Side-chain replacements in a minibinder against 5-hydroxyisourate hydrolase

The target was 5-hydroxyisourate hydrolase: MISTHILDTNLGKPAAQVEVKLFHAATHELIATAITNQDGRVSDFGIKNLGKGAYQLEFEVAPYFSSQQIKTFFPRVCIQFFIEDTNQHYHIPLLISPFAYSTYRGS

The starting binder was: RHEMVDALAAAGPDEATVVLEELKDDEQIRRYAEEALAELREFARRRNYDIRVVRDPRREIATVRLRRRN

A model of the two together, with the target as the first chain:
Amino acid sequence: MISTHILDTNLGKPAAQVEVKLFHAATHELIATAITNQDGRVSDFGIKNLGKGAYQLEFEVAPYFSSQQIKTFFPRVCIQFFIEDTNQHYHIPLLISPFAYSTYRGS
Amino acid sequence: RHEMVDALAAAGPDEATVVLEELKDDEQIRRYAEEALAELREFARRRNYDIRVVRDPRREIATVRLRRRN
Repeated sequence: MISTHILDTNLGKPAAQVEVKLFHAATHELIATAITNQDGRVSDFGIKNLGKGAYQLEFEVAPYFSSQQIKTFFPRVCIQFFIEDTNQHYHIPLLISPFAYSTYRGS
Repeated sequence: RHEMVDALAAAGPDEATVVLEELKDDEQIRRYAEEALAELREFARRRNYDIRVVRDPRREIATVRLRRRN
């Protein structure tokens, strides 16, 4: 199970309506796409069987900032991570501003 | 700079990565990166994290890695 949460640290609020895509990292095969809700969250991607391996989340942040007439350095943010235990939940938040981002594994 | 360090502090992760744009020819962006780095270093000191900064001038970024000490 994979989830994310996007916080816009430039405005101090959740980043809603951001498209997030999940890929296999090695092949760049698209697994799923989702859009953050009003709380800036994707609680799951509707995928029930993910194997061990490397995955990538791609956050389409440029349209989000451009809708506010804000320039950003990042056309999208790409975060790769491993799934080692297929029975665990992987929460991977994104803290984003026009010129910086931060990520970590949350709970 | 506005809430990124506060959000990291609230989350309390064992490890985190911060990527900062570092355009030395743009004063506002340069200042933002300098201030963010200073805040991250103080955060690491206060919360007992090892901090490592790796710069890539070709990509115009600085990558900050934080790892909690015990």

Nothing was measured in a lab; every structure and every effect on binding here was a model's prediction.

Let's talk about L8N with L20I in the binder. The pair was predicted to hurt binding badly, so the starting design remained the current lead. L8, in the first helix, had rested against target L95 and Y104, while L20 only grazed target F99 and A100. The variant had no reliable placement, plausibly because polar asparagine suited that hydrophobic patch poorly.

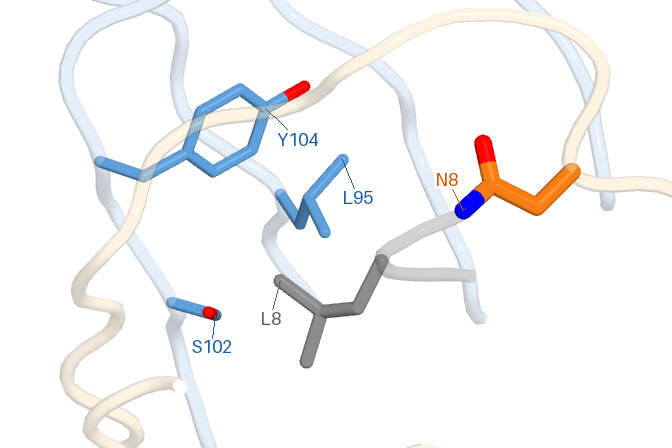
L8N overlaid on the earlier pose near target L95, S102 and Y104, with the old side chain gray, the new one orange and target residues blue. Throughout, dashed lines are the polar contacts of just the one model drawn; a bond that most other predictions lack is treated as absent in the text.

A11G with A16E likely made the binder far looser than the current lead, according to the model, which found no convincing complex. A11 had contacted target Y104, and A16 had brushed target T103 and Y104. Glycine may have removed packing and softened the helix, or glutamate may have brought charge too near the ring.

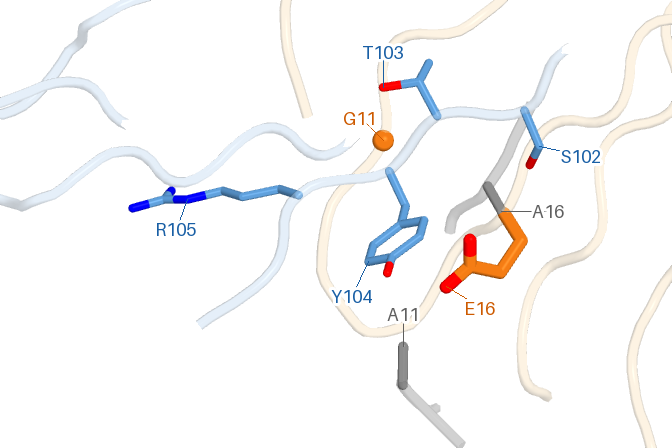
A11G and A16E overlaid on the earlier pose, beside target S102, T103, Y104 and R105.

On the matter of E21F with I29L, predicted binding suffered. E21, on the first strand, had lain against target F73 and F99 and shared a backbone hydrogen bond with the latter, which binder I29 also touched. Adding a ring beside two aromatics can look attractive, but the variant's position was uncertain, and the contacts did not explain the loss.

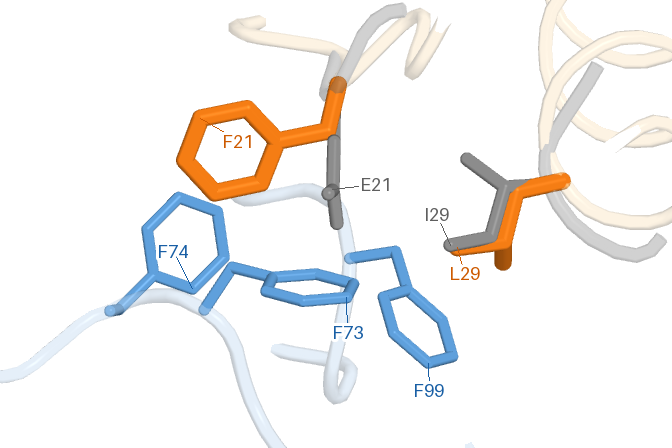
E21F and I29L beside target F73, F74 and F99.

Modelling A11T with R59N suggested poorer binding to the target. A11 had sat against target Y104, and loop residue R59 had only just reached target F73. No dependable pose emerged. Threonine's branched side chain is often awkward in a helix, though the arginine replacement could also have mattered.

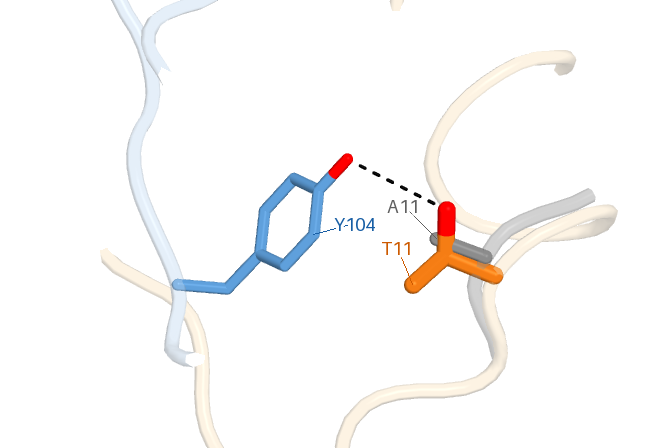
A11T beside target Y104.

Let's talk about P13Y with V18D. This was expected to hurt binding severely, and it left the binding geometry unresolved. P13 had leaned on target Y104 from a loop, and V18 on target S102. Aspartate is a poor strand former and costly to bury, and losing proline may also have loosened the loop.

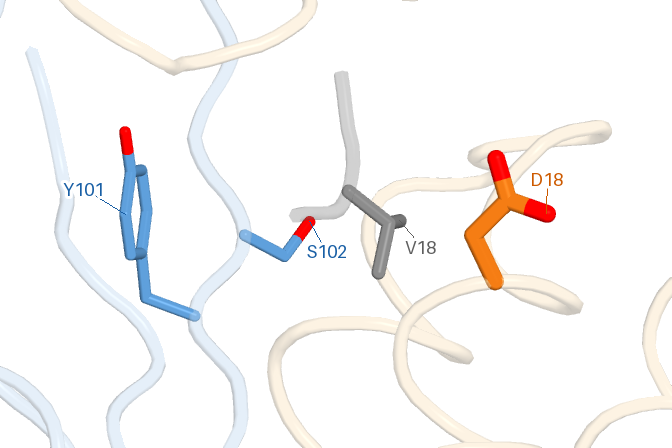
V18D superimposed on the earlier pose, near target Y101 and S102.

A7F, T17Q and V19L together made for a much looser binder in the prediction, with no trustworthy pose. A7 had met target L95. T17 and V19 had formed backbone hydrogen bonds with target T103 and Y101, pairing strand to strand, and V19 also touched target F74. All three side chains grew, so crowding was a reasonable guess.

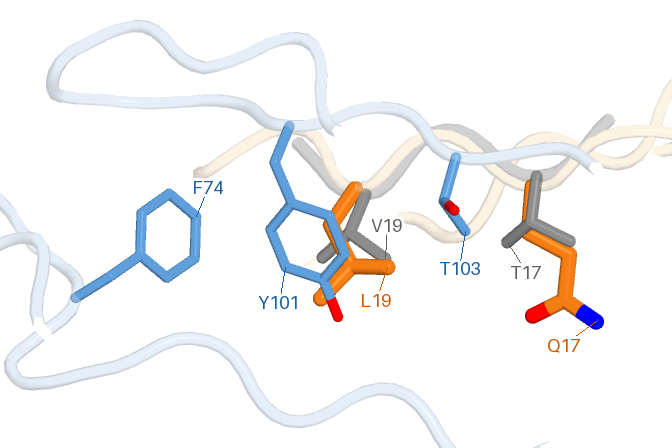
T17Q and V19L superimposed on the earlier pose, near target F74, Y101 and T103.

As for A11I with Y32F, computed binding suffered, and the variant could not be placed with confidence. A11 had contacted target Y104. Y32, in the second helix, had rested on target F99 and hydrogen-bonded to target S97. Phenylalanine lacks the hydroxyl for that bond, but its effect could not be separated from that of the larger isoleucine.

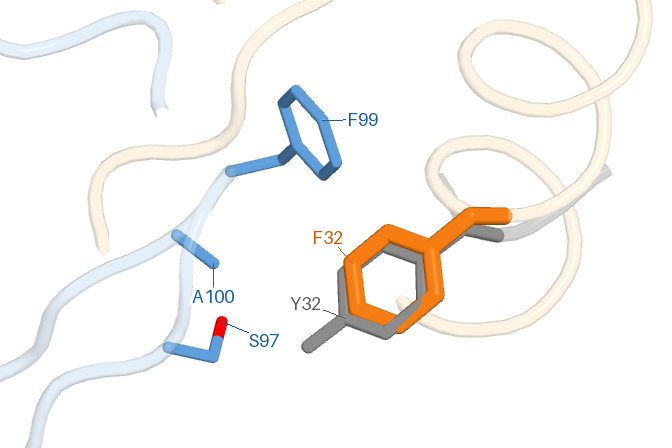
Y32F beside target S97, F99 and A100.

Evaluating H2Q with A16V suggested poorer predicted binding. H2 had made no consistent contact, and A16 had only skimmed target T103 and Y104. With such light contacts before and no reliable pose afterward, the cause stayed unclear.

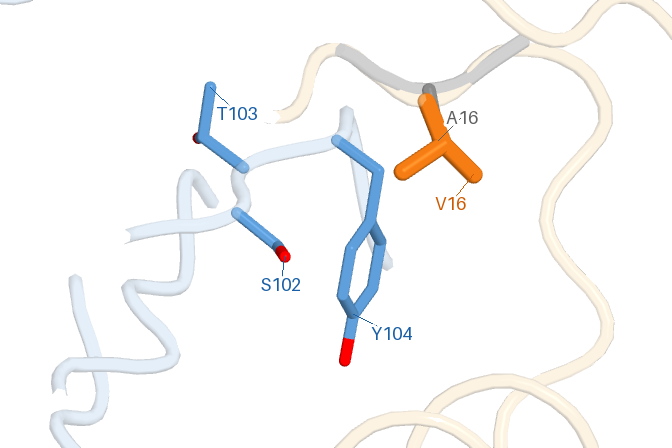
A16V beside target S102, T103 and Y104.

Let's talk about E3D, T17S and V19T. They left predicted binding about the same, and the starting design stayed the current lead. D3 touched target T9 as E3 had. Position 17 lost a hydrogen bond to target S102, and position 19 lost target F74 while still touching target Y101. Both kept their backbone bonds to target T103 and Y101, which suggested that strand pairing mattered more than the lost contacts.

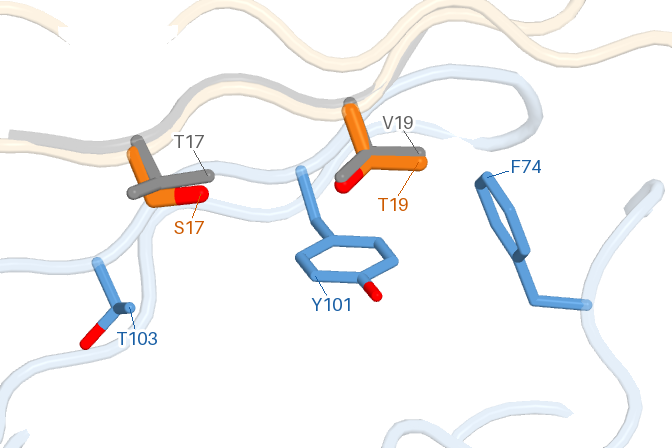
T17S and V19T beside target F74, Y101 and T103.

L20I with A36L likely made the binder far tighter, by the model's estimate, and this variant became the current lead. Where L20 had only grazed the surface, I20 settled against target A100. L36 just reached the same residue, whereas A36 had made no steady contact. Better hydrophobic filling around that small alanine may explain the gain, though neither replacement was tested alone.

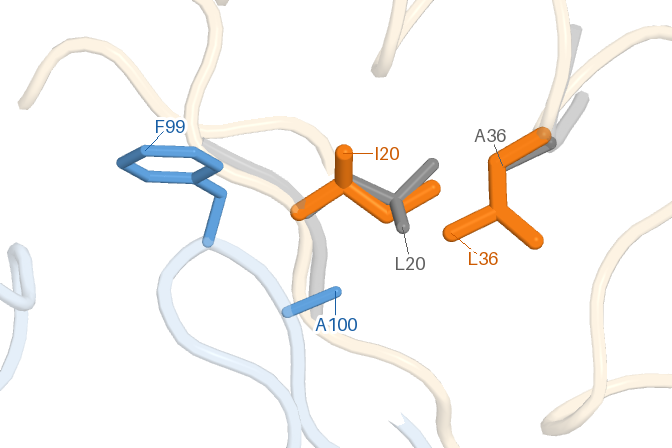
L20I and A36L beside target F99 and A100.

On the matter of E3D, E21K and L36F, predicted binding suffered relative to the new lead. D3 kept target T9 but lost the hydrogen bond E3 had made to the backbone of target G12. K21 retained the contacts of E21 and added target F74. F36 pressed on target A100, while binder I20 lost that contact and binder I61 left target F73. The larger ring may have displaced useful packing.

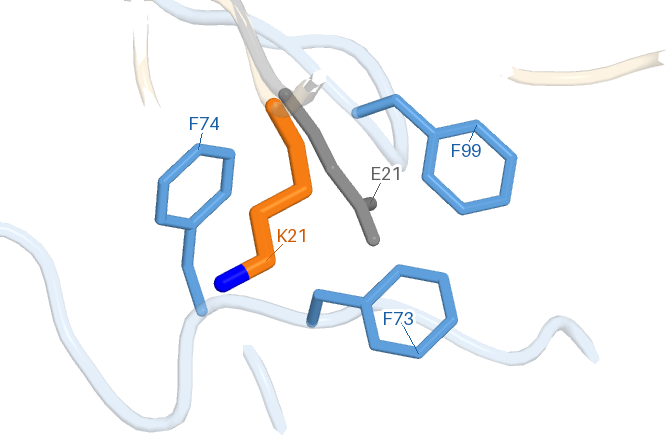
E21K beside target F73, F74 and F99.

Modelling E3K, L8S and A16L suggested much poorer binding and gave no credible complex. E3 had engaged target T9 and G12, L8 had covered target L95 and Y104, and A16 had brushed target S102 through Y104. A polar residue at position 8 again accompanied a large loss, although the charge reversal or the bulk at 16 could have contributed.

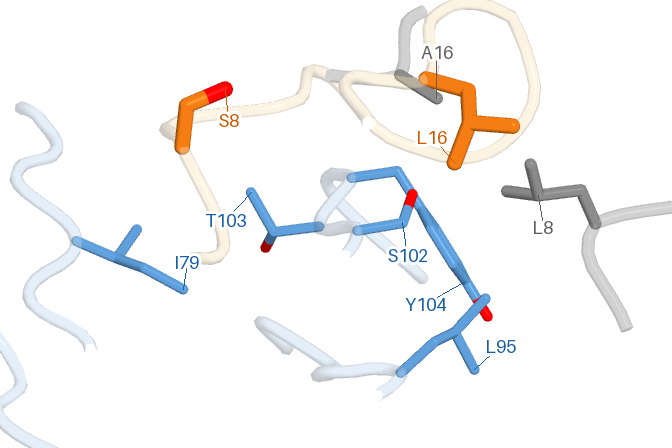
L8S and A16L overlaid on the earlier pose, near target I79, L95, S102, T103 and Y104.

Let's talk about A7M with A16P. The pair was predicted to hurt binding greatly, with no settled placement. A7 had fitted against target L95, where methionine, like phenylalanine earlier, may have been too large. Proline has no backbone NH and could have distorted the binder strand where A16 ran alongside target S102 through Y104.

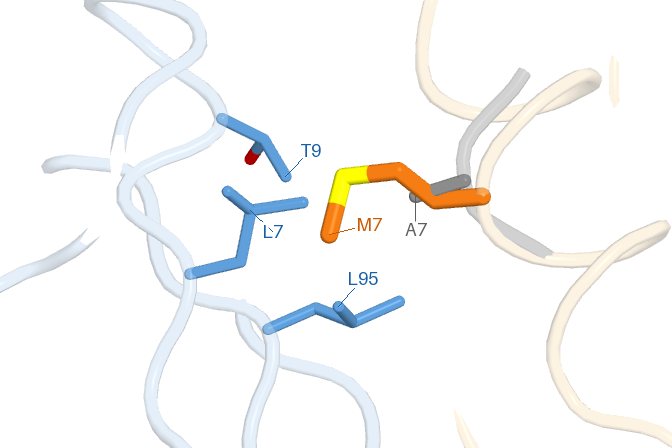
A7M overlaid on the earlier pose, near target L7, T9 and L95.

A11R with Y32F was expected to make the binder looser than the current lead. R11 kept the contact with target Y104 and added a hydrogen bond to it. F32 still lay against target F99 and A100 but no longer bonded to target S97. The missing hydroxyl or the cost of ordering a long arginine may have outweighed the new bond.

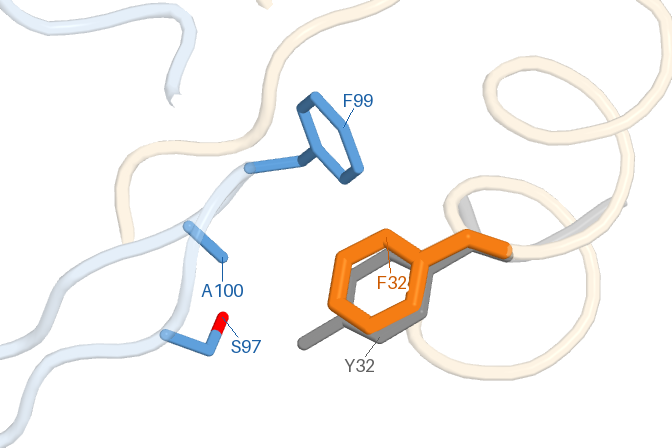
Y32F near target S97, F99 and A100.

As for A11V, P13D and Y32S, computed binding suffered heavily, and the pose became uncertain. A11 and P13 had both touched target Y104, while Y32 had engaged target S97, F99 and A100. Placing a charge near one aromatic patch and removing a ring from another plausibly weakened both.

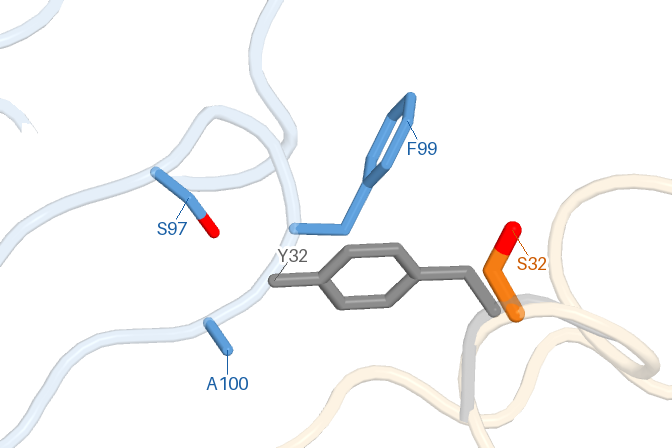
Y32S superimposed on the earlier pose, near target S97, F99 and A100.

Evaluating A11I, V19F and I20Y suggested roughly unchanged predicted binding, so none was carried forward. I11 reached target L95 as well as Y104, F19 kept target Y101 but lost F74, and Y20 stayed on target A100. Binder D14 and E15 gained backbone bonds to target R105, and D14 also met target G106. Meanwhile, M4 lost target S102 and L8 lost target Y104, so gains and losses may have cancelled.

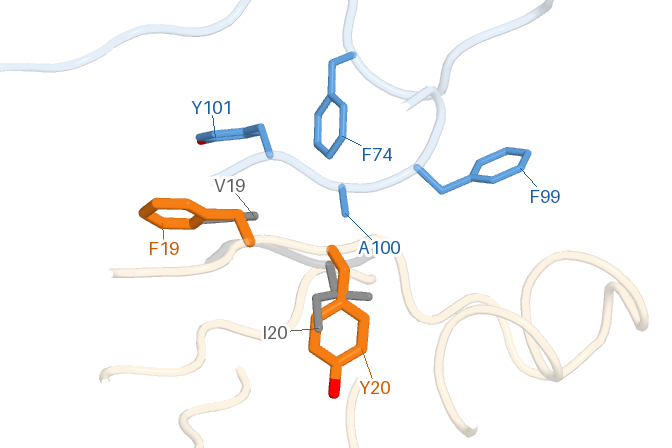
V19F and I20Y beside target F74, F99, A100 and Y101.

Let's talk about D14E, E21A and L23P. They were predicted to help binding greatly, and the variant became the current lead. D14 had lacked a steady contact, but E14 formed backbone bonds with target R105 and G106 and rested against the latter. Binder E15 also bonded to the backbone of target R105, and A16 settled onto target Y104. A21 kept both target F73 and F99, backbone bond included, so glutamate seemed unnecessary there. P23 grazed target F73, where L23 had made no steady contact.

Elsewhere, binder E60 took over from I61 against target F73, I20 lost its packing with target A100, and Y32 lost its bond to target S97. Longer strand pairing was a plausible source of the gain, but no single replacement could be credited, and a similar extension had brought no net benefit in the previous variant.

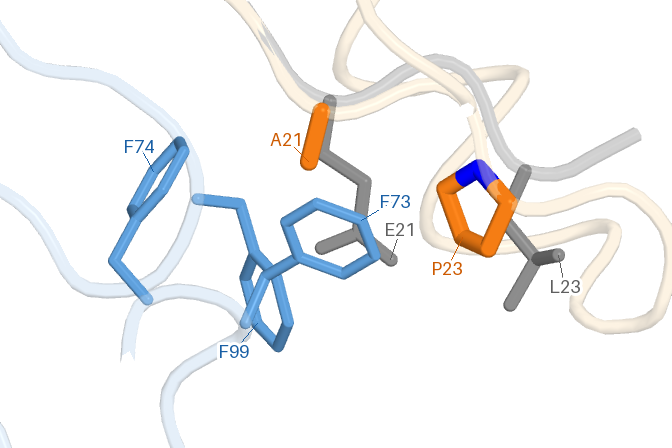
E21A and L23P beside target F73, F74 and F99.

That variant was the best overall, carrying D14E, L20I, E21A, L23P and A36L. It had a confidently modelled interface and was predicted to bind far better than the start.

Its sequence was: RHEMVDALAAAGPEEATVVIAEPKDDEQIRRYAEELLAELREFARRRNYDIRVVRDPRREIATVRLRRRN

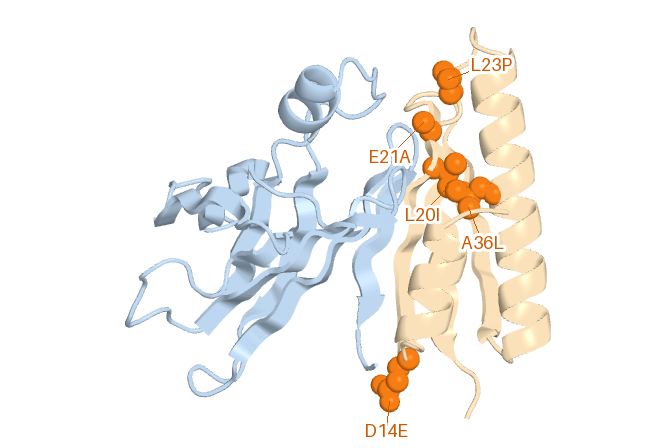
The whole final complex, with the target pale blue, the binder pale orange and the side chains that differ from the start as orange spheres.

Taken together, the predictions favored a binder strand paired along the target's backbone, with binder positions 21, 19 and 17 bonded to target F99, Y101 and T103, and positions 14 and 15 continuing to target R105 and G106. Side chains there had some freedom: alanine sufficed at 21, and serine at 17 and threonine or phenylalanine at 19 appeared in variants that held level.

Around that strand, the predictions favored hydrophobic cover. Binder M4 lay across target T9, L95, I96 and A100 through S102. A small A7 and a nonpolar L8 met target L95, while L8, A11, P13 and A16 surrounded target Y104. I29 and the Y32 ring covered target F99, although the tyrosine's hydrogen bond did not seem essential. The aliphatic pair I20 and L36 was favored near target A100.

The models disfavored variants with polar residues at binder position 8, aspartate at 13 or 18, bulk at 7, or anything tried in place of A16 or Y32. Those replacements always came with others, so each is best treated as a caution rather than a rule.